# Side-chain swaps in a minibinder against ribosomal protein bL21

The target is bacterial large ribosomal subunit protein bL21: MEAIIKTGGHQYRVKEGDTIKVQKIDQEVGTKVKFDEVLLLKDGEKVIVGNPKVENAYVEGTIKEQGREKKIIVFFYRHKTRNKKKQGHRQPYTLVTIDKIVGEVS

The starting binder has 75 residues: SEAERIMRRSKRMARREEGQMRRAFLLGISMAERAMRAVREAKEKGLSERVLRRAERRLDDALAVLQVLLYKANQ

In silico complex, binder last:
Amino acid sequence: MEAIIKTGGHQYRVKEGDTIKVQKIDQEVGTKVKFDEVLLLKDGEKVIVGNPKVENAYVEGTIKEQGREKKIIVFFYRHKTRNKKKQGHRQPYTLVTIDKIVGEVS
Amino acid sequence: SEAERIMRRSKRMARREEGQMRRAFLLGISMAERAMRAVREAKEKGLSERVLRRAERRLDDALAVLQVLLYKANQ
């Protein structure tokens, strides 16, 4: 069974056993998480599309890691002042392993 | 554009598909078309950046669904 979930403003195509990198979820490693914005469920040849989400569907996962991206240089540009500012940035993220996909595809 | 290409392919497949797949394509196309209109309206009327970004995210969601459907249908 596969799903498309939406979390943190992004879409993820997932199946059980996948690990996805999402925008930081401020919970400890090992915490169970639930994603209830399911845009599509697919089970073999059967498919259902949400309008805008699939009713009574959700995806459960477990937080595997809390981390931060490699340092990148971020430029701030202020239109009115024409000021450029260089700043280092490390985006926080959470790795989540997908434990199960719950929903019915009729 | 990529959105237009996805829409063209999706409409072609909707004509060929039946049952749940046809309904899935038609729904995804409808959602994408409504989102495209919302994006265009937000730009034309100078609506807030928040409204525009929400419409753009709706479009991204619909296109992601259509791409999965196209992959399954093997084009």
């Amino acid at each position: 069974m596969e799903a498309i979930i939406k979390t943190g403003g992004h879409q993820y195509r997932v199946k059980e056993g996948d690990t996805i990198k999402v925008q930081k979820i401020d919970q400890e490693v090992g915490t169970k998480v639930k994603f209830d914005e399911v845009l599509l469920l697919k089970d073999g040849e059967k498919v259902i599309v949400g309008n805008p989400k699939v009713e009574n569907a959700y995806v459960e996962g477990t937080i595997k890691e809390q981390g931060r991206e490699k340092k990148i240089i971020v430029f701030f540009y202020r239109h009115k002042t024409r000021n450029k500012k260089k700043q280092g940035h490390r985006q926080p993220y959470t790795l989540v392993t997908i434990d199960k996909i719950v929903g019915e595809v009729s | 554009s990529e959105a237009e290409r996805i829409m063209r392919r999706s409409k072609r497949m909707a004509r060929r598909e039946e049952g749940q797949m046809r309904r899935a394509f038609l729904l995804g196309i409808s959602m994408a078309e409504r989102a495209m209109r919302a994006v265009r309206e937000a730009k034309e009327k100078g609506l807030s950046e928040r409204v525009l970004r929400r419409a753009e995210r709706r479009l991204d969601d619909a296109l992601a669904v259509l791409q999965v459907l196209l992959y399954k249908a093997n084009q």

The site lies mostly on the target's strands. Binder helix 2 rests against target Val47, Val49 and Asn51, while helix 3 covers the target's hydrophobic Ile4, Leu39 and Leu40 and its polar Lys6, Gln11, Arg13 and Lys42. All structures and binding outcomes here are predicted, not measured.

Each design makes one swap in the running best, initially the starting binder.

## 1. Valine 68 to phenylalanine

Binder Val68, on helix 3, sits against target Ile4, Arg13 and Leu40. Compared with the running best, this design shows a large loss of predicted affinity. No reliable pose emerges, so the ring may be hard to accommodate in this version of the binder.

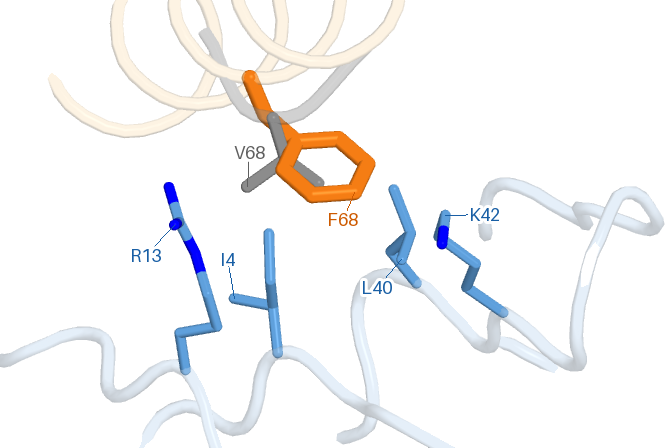
Valine 68 (gray) to phenylalanine (orange), overlaid on the earlier pose, with target Ile4, Arg13, Leu40 and Lys42 (blue). Each close-up shows one of several predicted models, with close polar atoms joined by dashes; the text goes by what most predictions agree on, which may be fewer bonds.

## 2. Aspartate 60 to glutamate

Binder Asp60, on helix 3, only grazes target Gln11. The computed verdict is greatly reduced binding. The binder's placement becomes uncertain, which so marginal a contact does not explain.

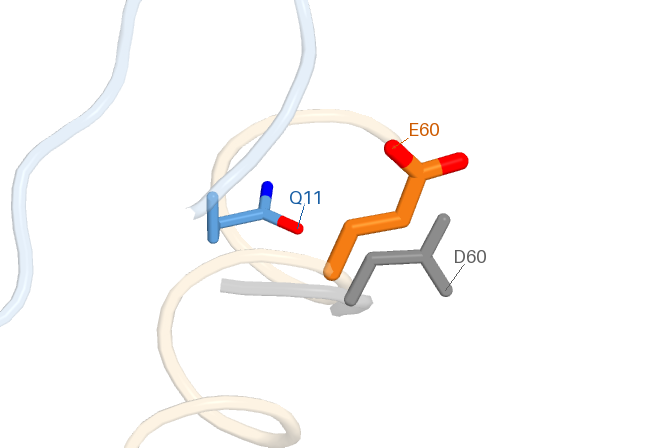
Aspartate 60 to glutamate, with target Gln11.

## 3. Methionine 21 to valine

On helix 2, binder Met21 leans on target Val47. Against the running best, valine is predicted to tie on binding. It just brushes target Glu45 and Val47, suggesting that methionine's fuller contact adds little. Met21 stays.

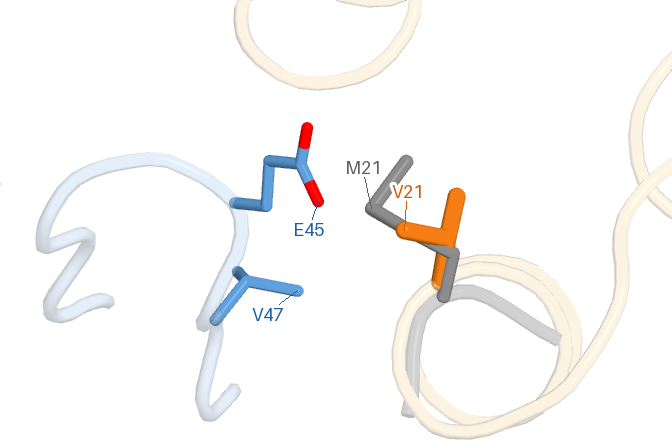
Methionine 21 to valine, with target Glu45 and Val47.

## 4. Leucine 69 to tryptophan

Binder Leu69, on helix 3, meets target Leu40. The binder carrying tryptophan shows far lower predicted affinity than the running best. It finds no dependable pose, perhaps because the indole is too bulky for leucine's space.

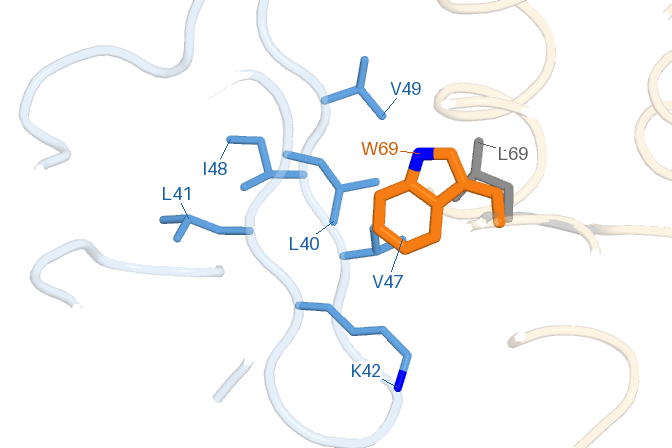
Leucine 69 to tryptophan, overlaid on the earlier pose, with target Leu40, Lys42, Val47 and Val49.

## 5. Leucine 27 to phenylalanine

Binder Leu27, on helix 2, contacts target Val49 and Asn51. The verdict is much weaker predicted binding. The modelled complex is unreliable; a rigid ring may fit this spot less well than a branched aliphatic chain.

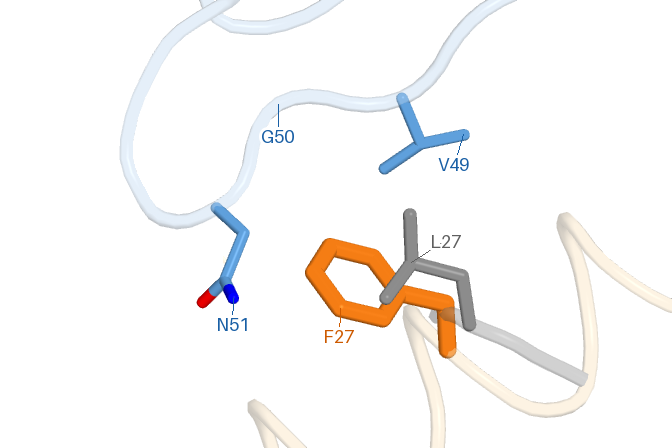
Leucine 27 to phenylalanine, with target Val49, Gly50 and Asn51.

## 6. Alanine 64 to lysine

Binder Ala64, on helix 3, lies against target Gln11. Lysine is expected to lose heavily to the running best. No clear docking remains, plausibly because a long, positive side chain crowds a site already bearing target Lys6 and Arg13.

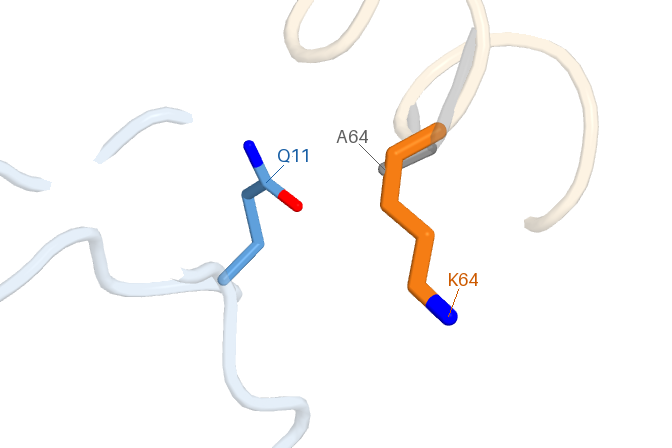
Alanine 64 to lysine, with target Gln11.

## 7. Glutamine 20 to methionine

Binder Gln20, on helix 2, skims target Lys46, Val47 and Ser106. Relative to the running best, computed affinity falls sharply. The pose is uncertain, possibly because methionine keeps glutamine's length while giving up its hydrogen-bonding amide.

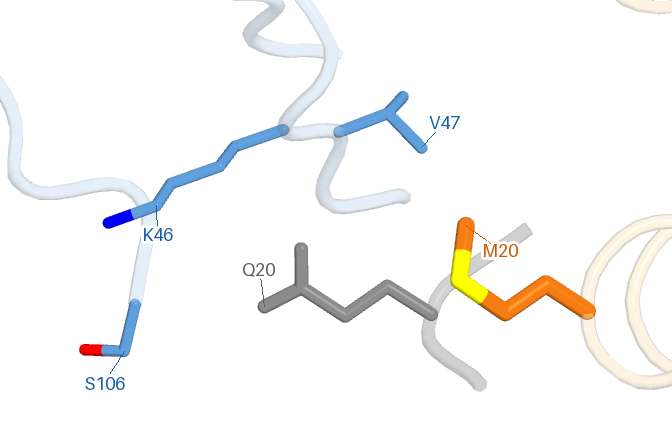
Glutamine 20 to methionine, overlaid on the earlier pose, with target Lys46, Val47 and Ser106.

## 8. Valine 65 to isoleucine

Binder Val65, on helix 3, nestles among target Leu39, Leu40 and Val49. The predicted verdict is reduced binding. The binder cannot be placed with confidence, hinting that this patch has little room for even one more carbon.

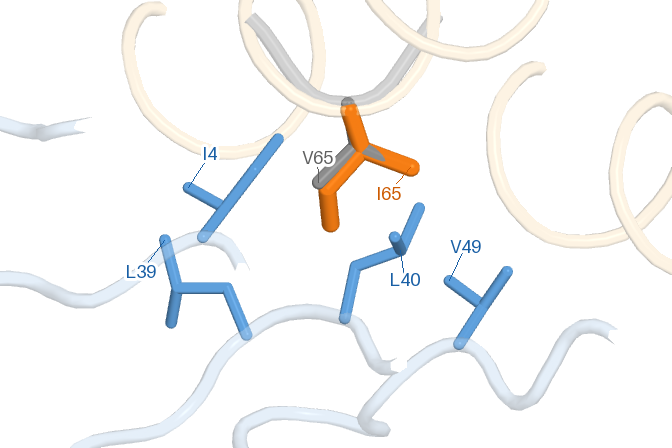
Valine 65 to isoleucine, with target Ile4, Leu39, Leu40 and Val49.

## 9. Aspartate 61 to proline

Binder Asp61, on helix 3, forms a salt bridge with target Lys6, hydrogen-bonds to Gln11 and touches Leu39. Against the running best, proline loses badly on modelled binding. No convincing pose survives. Proline cannot make those polar contacts and probably distorts the helix too.

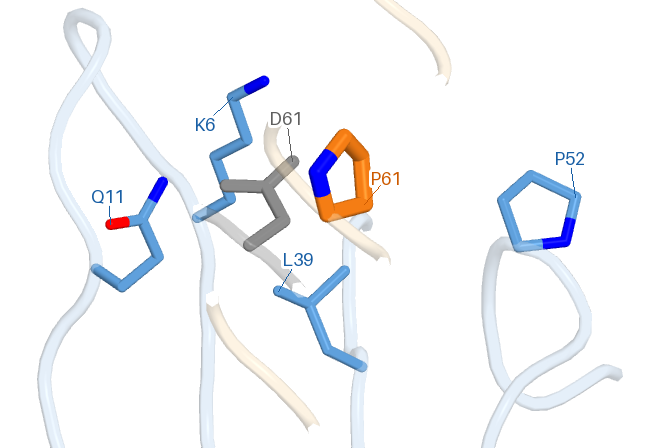
Aspartate 61 to proline, with target Lys6, Gln11, Leu39 and Pro52.

## 10. Glutamine 20 to serine

Binder Gln20 makes only glancing contact with target Lys46, Val47 and Ser106. The binder carrying serine shows a large gain in predicted affinity and becomes the running best. Ser20 packs against target Val47 and hydrogen-bonds to its backbone. A short polar side chain seems to suit this strand where the longer glutamine and methionine do not.

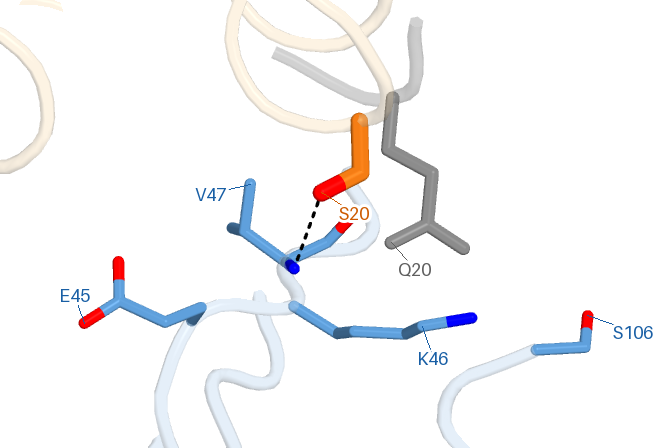
Glutamine 20 to serine, with target Glu45, Lys46, Val47 and Ser106.

## 11. Valine 65 to asparagine

Binder Val65 now touches target Leu39 and Val49. The computed verdict is far weaker binding. The docking is doubtful, probably because a polar amide suits these hydrophobic neighbours poorly. Taken with isoleucine, this suggests that both size and polarity matter here.

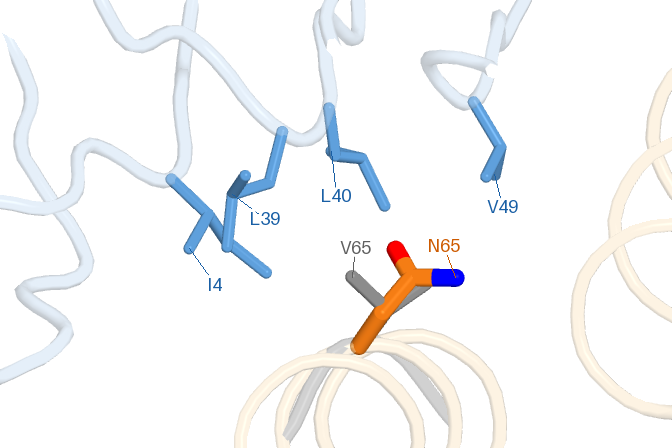
Valine 65 to asparagine, overlaid on the earlier pose, with target Ile4, Leu39, Leu40 and Val49.

## 12. Arginine 57 to aspartate

Binder Arg57, on helix 3, scarcely reaches target Lys6. Against the running best, aspartate wins on predicted binding and is carried forward. Asp57 forms a salt bridge with that lysine, so the gain likely comes from replacing a like charge with an opposite one.

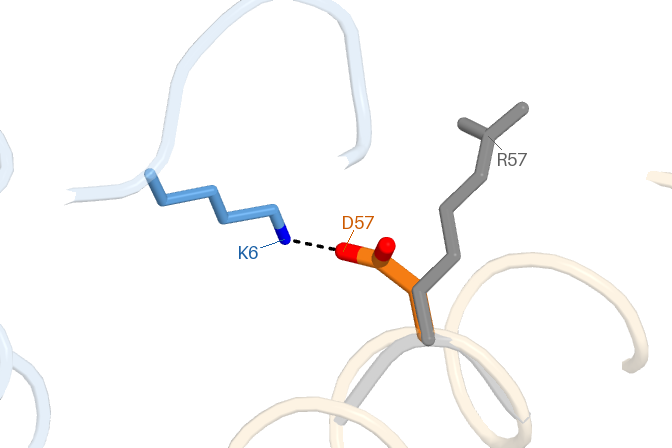
Arginine 57 to aspartate, with target Lys6.

## 13. Valine 68 to phenylalanine

In the binder carrying Ser20 and Asp57, Val68 contacts target Ile4 and Arg13. Modelled affinity rises, and this design becomes the running best. Phe68 keeps both contacts and adds target Glu2, Leu40 and Lys42. Target Arg13 loses its packing with binder Tyr71 but is also no longer near the like charge of binder Lys72. The same swap fares poorly in design 1, so the intervening swaps may seat the binder in a way that admits the ring.

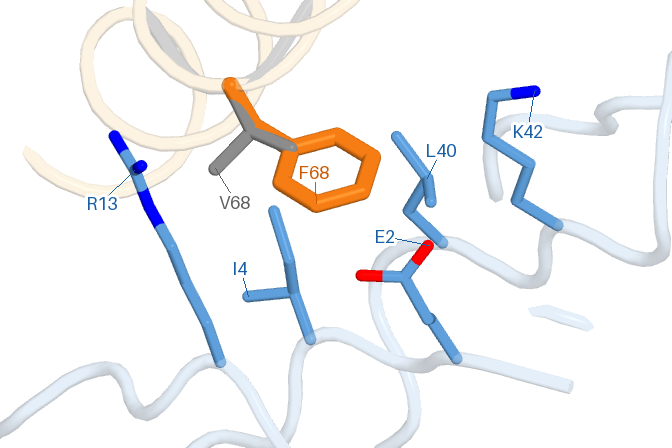
Valine 68 to phenylalanine, with target Glu2, Ile4, Arg13, Leu40 and Lys42.

## 14. Alanine 24 to aspartate

Binder Ala24, on helix 2, abuts target Val47. The verdict is a steep drop in predicted binding. Asp24 meets target Val49 instead, and binder Ser20 loses its packing and its hydrogen bonds to the backbone of target Glu45 and Val47. The larger, charged group probably pushes the helix off the strand.

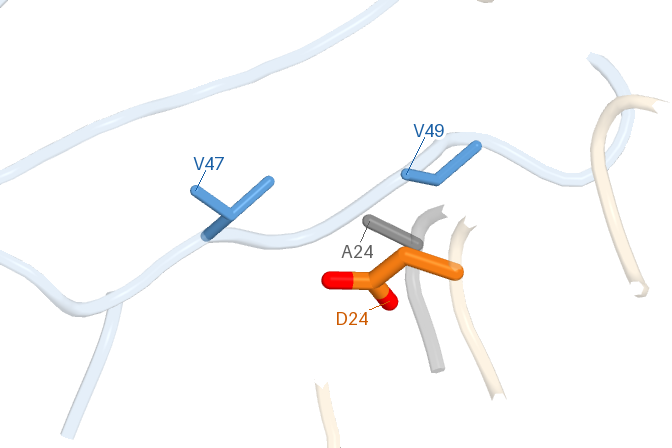
Alanine 24 to aspartate, with target Val47 and Val49.

## 15. Aspartate 60 to glutamate

Binder Asp60 still just grazes target Gln11. Glutamate is expected to tie with the running best and is not kept. It lightly touches target Gly9 and Gln11. The contrast with design 2 suggests that tolerance depends on the rest of the binder.

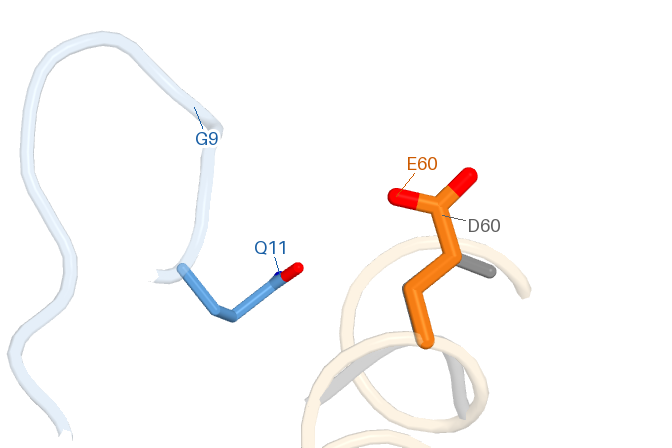
Aspartate 60 to glutamate, with target Gly9 and Gln11.

## 16. Aspartate 60 to asparagine

This swap removes the charge of binder Asp60, at the fringe of target Gln11. Compared with the running best, predicted affinity is about unchanged. Asparagine makes the same faint contact, so the charge appears dispensable here. Asp60 stays.

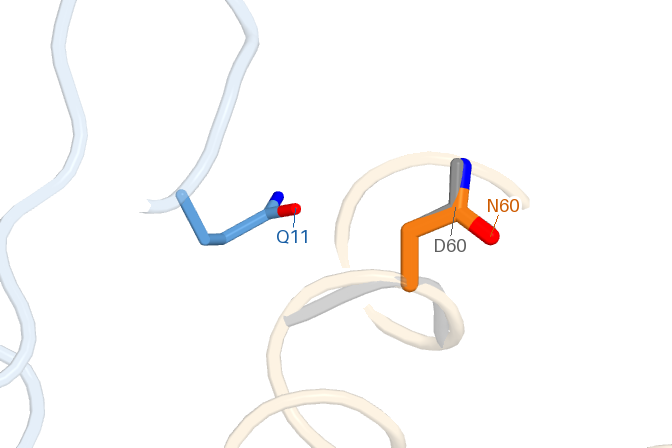
Aspartate 60 to asparagine, with target Gln11.

## 17. Aspartate 61 to asparagine

Binder Asp61 pairs with the charge of target Lys6 and contacts target Gln11 and Leu39. The computed verdict is essentially unchanged binding, and Asp61 stays. Asn61 hydrogen-bonds to target Lys6 and Gln11 and keeps its packing, while binder Val65 gains contact with target Leu40. These contacts apparently make up for the salt bridge.

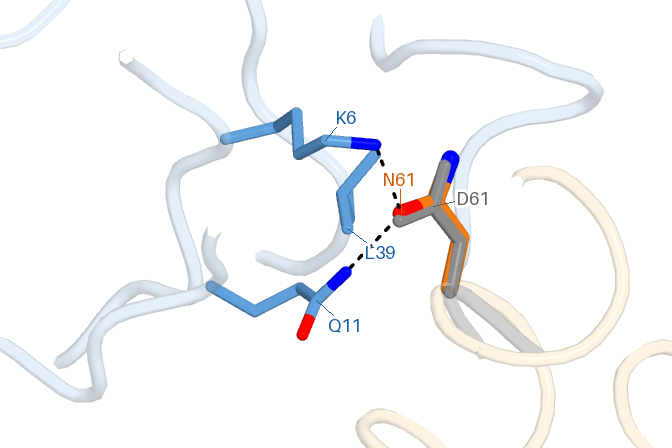
Aspartate 61 to asparagine, with target Lys6, Gln11 and Leu39.

## 18. Glutamate 17 to lysine

Binder Glu17 sits in a loop, without lasting target contact. Against the running best, lysine loses by a wide margin on predicted binding. It has no consistent contact either, yet the pose changes. Direct contacts do not explain the loss.

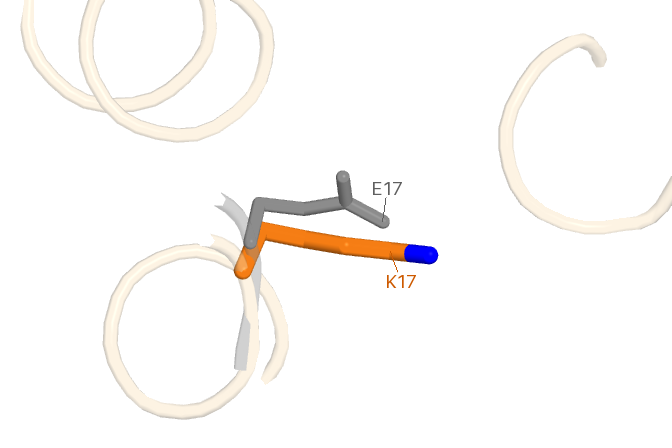
Glutamate 17 to lysine, with the old binder overlaid on the new pose.

## The overall best

Design 13 combines binder Ser20, Asp57 and Phe68: SEAERIMRRSKRMARREEGSMRRAFLLGISMAERAMRAVREAKEKGLSERVLRRAEDRLDDALAVLQFLLYKANQ

It is predicted to bind far better than the start, with a confidently modelled interface.

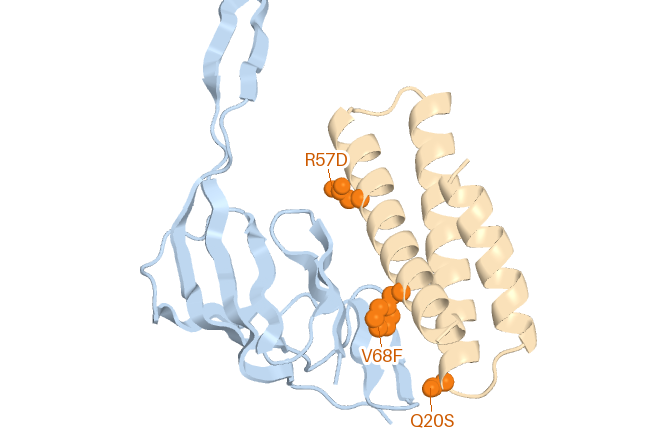
The final complex, with the target pale blue, the binder pale orange and side chains that differ from the start as orange spheres.

## What this target wants from a binder

On binder helix 2, the predictions favor serine at 20 to hydrogen-bond with the backbone of target Glu45 and Val47, a small alanine at 24, and leucine at 27 against target Val49. Position 21 accepts methionine or valine.

On helix 3, they favor aspartate at 57 near target Lys6, and aspartate or asparagine at 61 to engage target Lys6 and Gln11. Binder Ala64, Val65 and Leu69 supply compact nonpolar packing, and Lys72 forms a salt bridge with target Glu2. Phenylalanine at 68 broadens the interface, but is favored only in the binder that already has Ser20 and Asp57.

The predictions disfavor extra bulk at binder positions 27, 65 and 69, larger charged residues at 24 and 64, methionine at 20, asparagine at 65, proline at 61 and lysine at 17. They also favor retesting a swap once other positions have changed.